# Interface variants of a minibinder against ribosomal protein uL23

The target was the bacterial large ribosomal subunit protein uL23.

Target sequence: MNAHQIIIRPLITEKNTNLMSLNKYSFQVDRSANKTQIRQAVEEIFNVTVTGVHTLNVRGKLRRRGNRFGYTSDWKKAIVTLAEGDRIELFEGV

Starting binder sequence: SPTPKDYLRALRNLLDDLSTIEDMIETGLFSAAELMAVLLEVEARFREVEELINNHPFPDGDPDHKEALRMMAEFKRRAAEIRARIEVLGQ

Computed backbone of the complex, before any changes:
Amino acid sequence: MNAHQIIIRPLITEKNTNLMSLNKYSFQVDRSANKTQIRQAVEEIFNVTVTGVHTLNVRGKLRRRGNRFGYTSDWKKAIVTLAEGDRIELFEGV
Amino acid sequence: SPTPKDYLRALRNLLDDLSTIEDMIETGLFSAAELMAVLLEVEARFREVEELINNHPFPDGDPDHKEALRMMAEFKRRAAEIRARIEVLGQ
Repeated sequence: MNAHQIIIRPLITEKNTNLMSLNKYSFQVDRSANKTQIRQAVEEIFNVTVTGVHTLNVRGKLRRRGNRFGYTSDWKKAIVTLAEGDRIELFEGV
Repeated sequence: SPTPKDYLRALRNLLDDLSTIEDMIETGLFSAAELMAVLLEVEARFREVEELINNHPFPDGDPDHKEALRMMAEFKRRAAEIRARIEVLGQ
């Protein structure tokens, strides 16, 4: 699985941008990716040094349809901490 | 369609996310504000799952329902403990 299959997209929302420091970035990542794969993928794609990776399990939206439920797909969020002085330009999406 | 096991898996994932927040606290890489933002996100997802469990027509005495209630109580206890730890960091 190559780096662009691991890193799906940056997460640039009001919830994520105003409360994180300048050296932390959030991404949607492949559900099967581990922290090492995520670190290496970010370092490769963005030419930065990663000092920390933390992942969260974002549940797909659970919807009630009468007495039934359906899920949208679950996904993984990665919070990536960069070495001091490193930045990722999320230029085209911001 | 979702089963009681689907609810239990969702709760396990939420408990795992609390462990991630505990790890984030221990690294020292995150401010109290950053940690609180993550906790609030996880708690919001918990409330969505809690609502669905509370509205699900479990049979009387269903062991999966009992386990879900236990896990929800555990989540609330640990989330409150994490919140208190974050508040100390912000002092």

All structures and binding outcomes below were predicted by computer, not measured.

## The interhelical loop and its flanking helices

The mutation F30L replaced a phenylalanine in the loop between binder helices 1 and 2, where it rested against target K24, H54 and I79. It was predicted to be a major setback. No reliable bound arrangement emerged, suggesting that leucine, although hydrophobic, could not stand in for the broad aromatic ring.

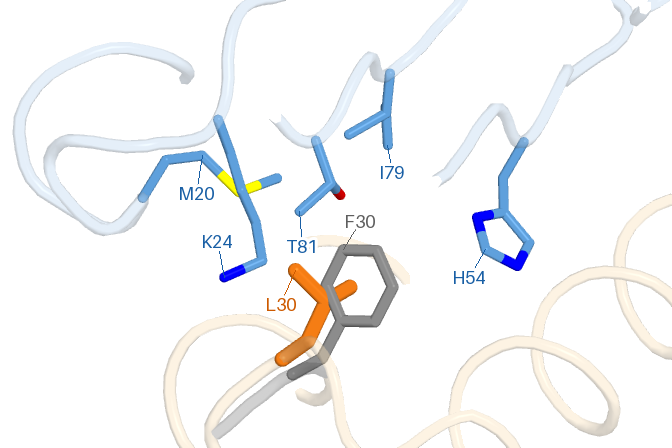
F30L overlaid on the parent pose, with the old side chain in gray, the new one in orange and target residues, including K24, H54 and I79, in blue. In every panel, a dashed line is a polar contact in that particular model; a bond that most other predictions lack is treated as absent in the text.

E34N altered a helix 2 glutamate that touched target L19 and M20, hydrogen-bonded to the S21 backbone and formed a salt bridge with K24. The prediction: a far worse binder. The variant could not be placed with confidence, probably because the shorter, neutral asparagine could not reproduce these polar links.

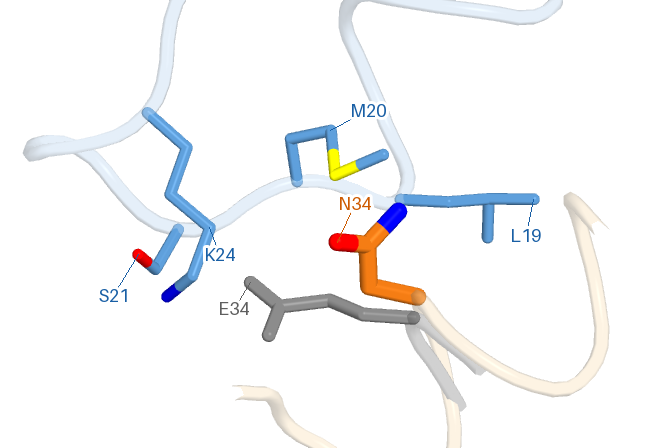
E34N overlaid on the parent pose, beside target L19, M20, S21 and K24.

D17N neutralized a helix 1 aspartate that lay against target L56 and N57 and hydrogen-bonded to both the backbone and side chain of the latter. In this model, the mutation appeared to leave the design better at binding. Asparagine kept the same contacts, while binder E41 lost its salt bridge to target K77 and binder R45 lost its hold on target N57 and V58. A neutral amide may be less costly to bury than a carboxylate, though the contacts alone did not explain the gain. This variant became the parent sequence.

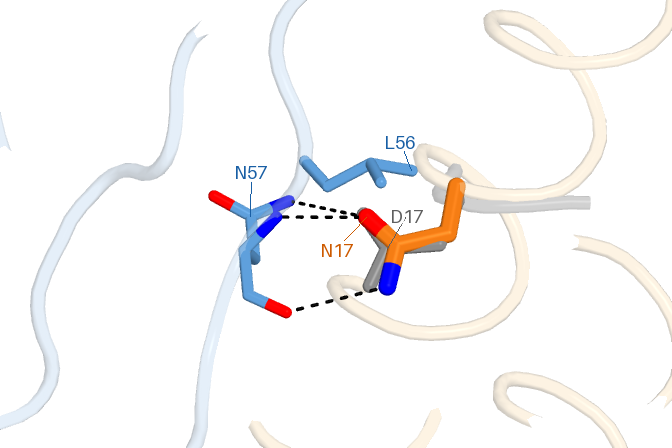
D17N beside target L56 and N57.

E34L removed the helix 2 glutamate, which in the new parent touched target M20, bridged to K24 and hydrogen-bonded to the backbone and side chain of S21. With leucine there, binding was expected to weaken sharply. No dependable complex was obtained, and a nonpolar side chain presumably could not make up for the missing charge and hydrogen bonds.

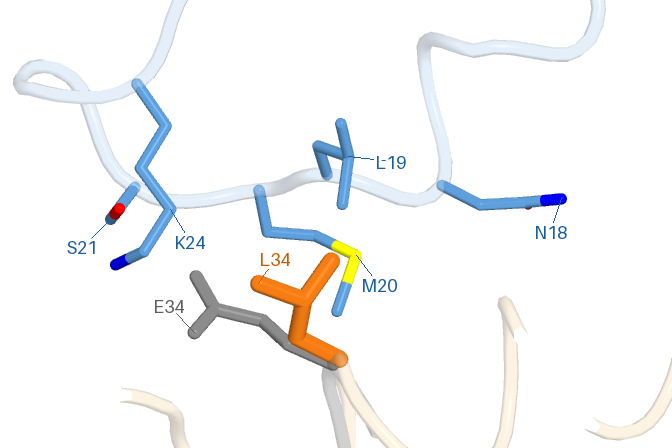
E34L overlaid on the parent pose, near target M20, S21 and K24.

T27S took a methyl group from a helix 1 residue that only grazed target H54. It was a predicted improvement and was carried forward. Serine made the same marginal contact, so the cause was unclear, although a smaller side chain may have fitted more easily beside the histidine.

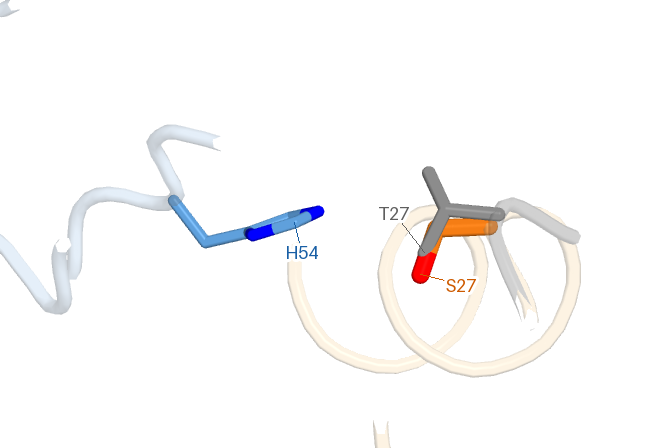
T27S beside target H54.

E34W put tryptophan in place of the binder glutamate that engaged target M20, S21 and K24. The computed result was a much poorer binder, with no well-defined position on the target. Since asparagine, leucine and tryptophan all fared badly, this site probably depended on glutamate's combination of reach, charge and hydrogen bonding.

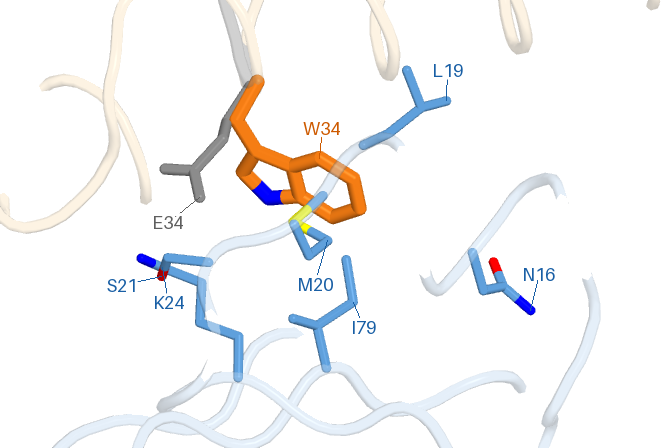
E34W overlaid on the parent pose, near target L19, M20, S21 and K24.

## Helix 2 opposite target R59

L52E introduced a negative charge at a helix 2 position that had only brushed target Y71. The modelled variant appeared better at binding the target. The glutamate formed a salt bridge with R59 in a target loop, and binder V49 came to rest against the same arginine, while binder R9 lost its bridge to target D74. The new interactions plausibly outweighed that loss, and L52E joined the parent sequence.

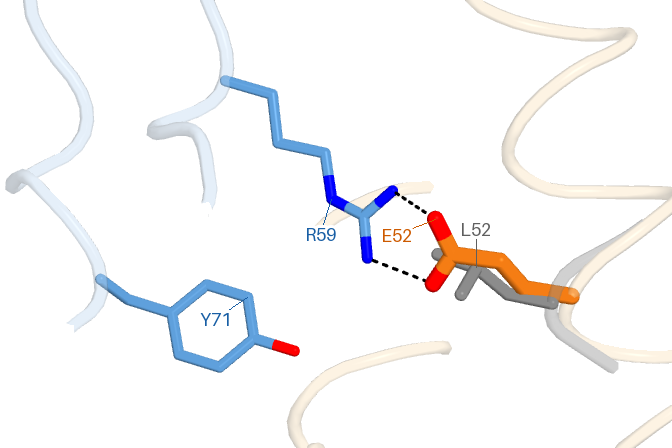
L52E with target R59 and Y71.

V49D exchanged the helix 2 valine lying against target R59 for aspartate. With this mutation applied, binding was expected to persist essentially unchanged. Aspartate kept the contact and added a salt bridge to that arginine. Elsewhere, binder E41 regained its bridge to target K77, but binder D23 lost its own to target K35. These changes may have cancelled, or another acid may have offered little to an already paired arginine. The mutation was not retained.

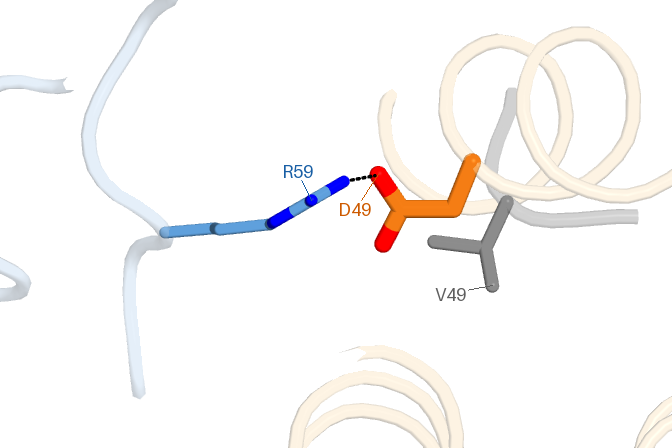
V49D beside target R59.

## Helix 1 and its adjoining loops

E26D shortened a helix 1 glutamate that had no lasting contact with the target. The prediction made it a wash. Aspartate found no steady partner either, which likely explained the indifference, and the parent sequence was kept.

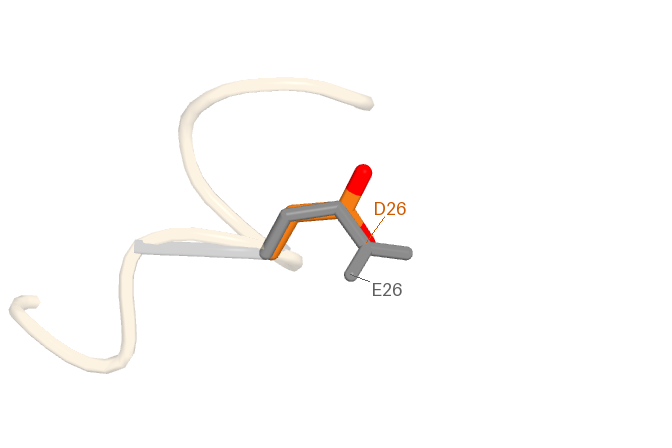
E26D, with no target residue near enough to be shown.

N17Y placed a large aromatic residue where the helix 1 asparagine lay against target L56 and hydrogen-bonded to target N57. The model's verdict: a far weaker binder. No trustworthy binding geometry was found. Aspartate and asparagine had both made the same close contacts with this target strand, so tyrosine was probably too bulky to take their place.

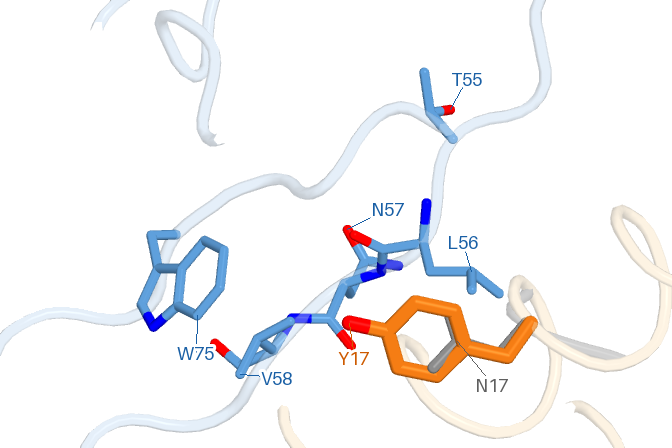
N17Y overlaid on the parent pose, with target T55, L56, N57, V58 and W75.

P2V changed a proline in the binder's N-terminal loop that leaned on target Y71. In this model, the design appeared no better or worse at binding. Valine made no persistent contact, implying that the proline's interaction contributed little. The mutation was set aside.

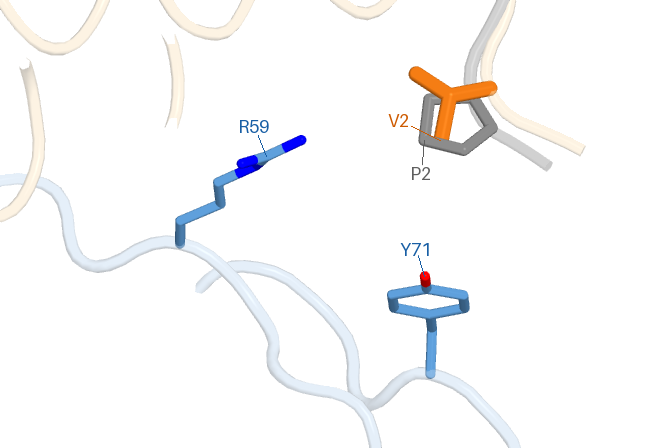
P2V with target R59 and Y71.

F30R substituted arginine for the binder loop phenylalanine seated against target K24, H54 and I79. Once it was applied, the hold on the target was predicted to weaken greatly, and the binder's placement became uncertain. A positive charge near target K24 may have been unfavorable, but the similar outcome with leucine pointed to loss of the ring as the shared cause.

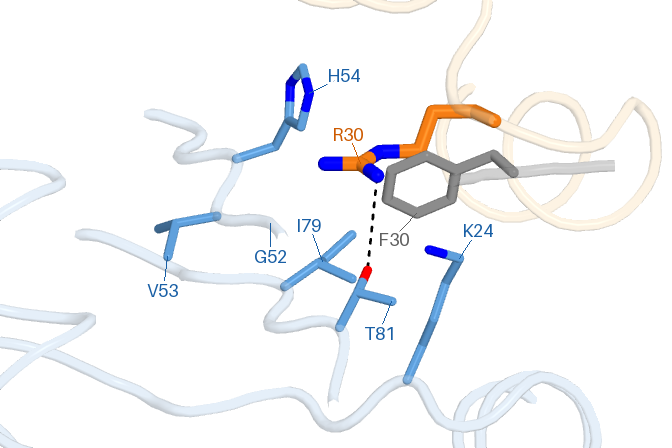
F30R near target K24, H54, I79 and T81.

S27L enlarged the helix 1 serine that skimmed target H54. It was a severe predicted setback, yielding no convincing complex. Serine had outperformed threonine and leucine fell far below serine, a trend consistent with little room at this position despite its sparse contacts.

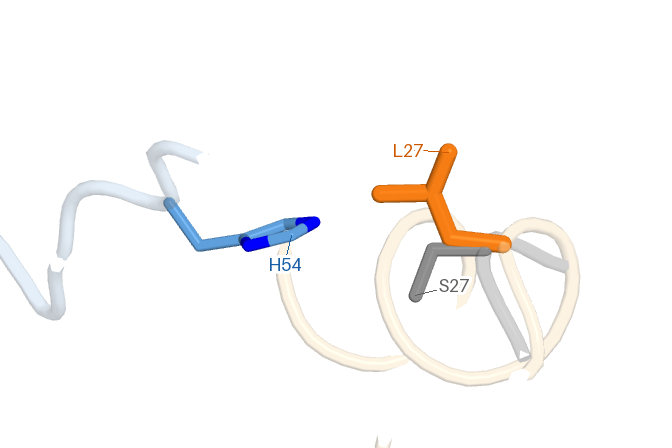
S27L overlaid on the parent pose, beside target H54.

M24Y replaced a helix 1 methionine that pressed against target H54. The computed outcome was a much worse binder. The variant adopted a different pose, in which tyrosine touched target I12, S26 and I79 and hydrogen-bonded to that serine. The rigid ring may not have fitted where flexible methionine did, so these new contacts likely reflected a displaced binder.

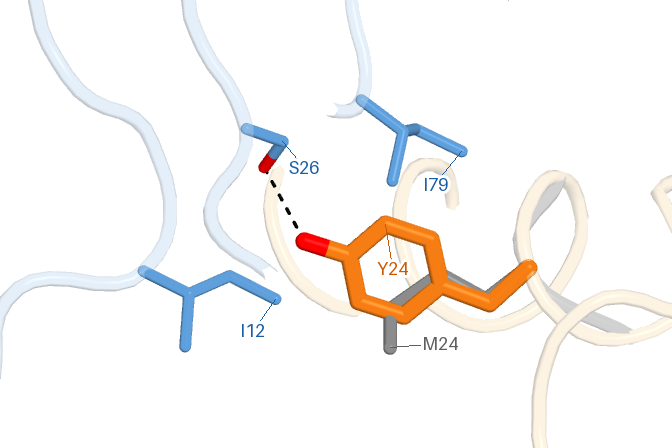
M24Y with the parent binder overlaid on the new pose, near target I12, S26 and I79.

## Alanines facing target L19 and R59

A37R introduced a long, charged side chain where a helix 2 alanine met target L19. As modelled, it seemed neither to help nor to harm binding. Arginine kept that contact without gaining a polar partner, perhaps because its charged tip pointed into solvent. The parent sequence stayed as it was.

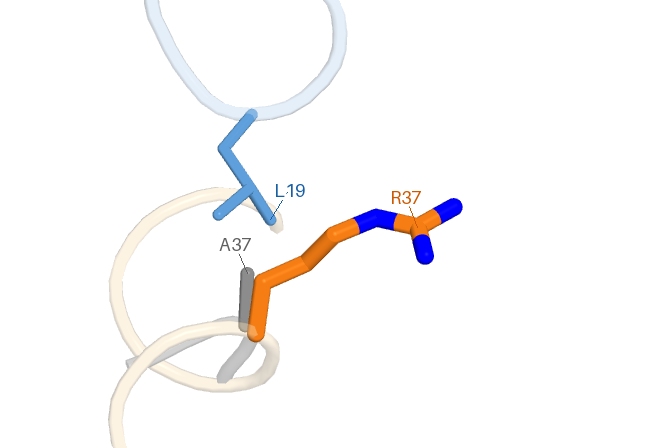
A37R beside target L19.

A10S added a hydroxyl to a helix 1 alanine in glancing contact with target R59. Binding was expected to remain about the same. Serine touched the arginine just as lightly, apparently without a useful hydrogen bond, and was not adopted.

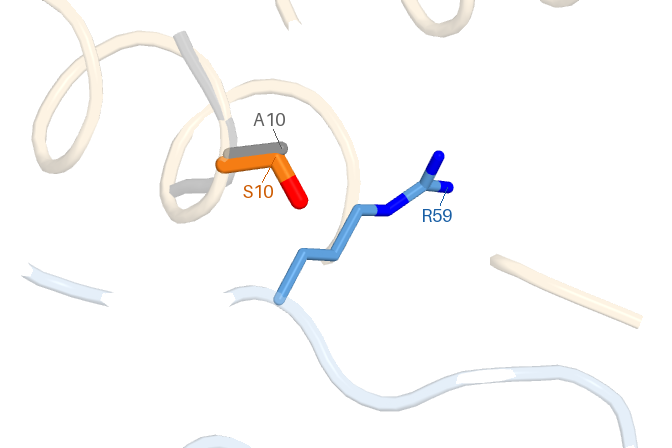
A10S beside target R59.

## The interface as a whole

The best design combined D17N, T27S and L52E. It was predicted to bind far better than the starting sequence, with a confidently modelled interface.

Final binder sequence: SPTPKDYLRALRNLLDNLSTIEDMIESGLFSAAELMAVLLEVEARFREVEEEINNHPFPDGDPDHKEALRMMAEFKRRAAEIRARIEVLGQ

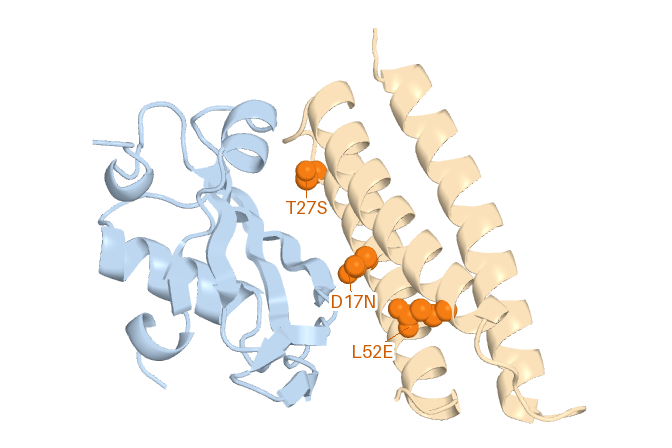
The final complex, with the target in pale blue, the binder in pale orange and the side chains that differ from the start as orange spheres.

The predictions favored a binder that lays helix 1 along the target strand from H54 to N57. There they preferred a compact, neutral hydrogen-bonding residue at binder position 17, flexible methionine at 24 and a small serine at 27. Binder N13 and T20 also hydrogen-bonded to this strand, and binder V38 met target L56, although these positions were not varied. Around target K24, the predictions called for phenylalanine at binder position 30 and glutamate at 34. They also favored glutamate at binder position 52 to pair with target R59, with no further benefit from an acid at 49.

The substitutions tried at binder positions 2, 10, 26 and 37 made little predicted difference. The changes to avoid were bulky residues at 17 or 27, tyrosine at 24, loss of the aromatic ring at 30 and loss of the carboxylate at 34.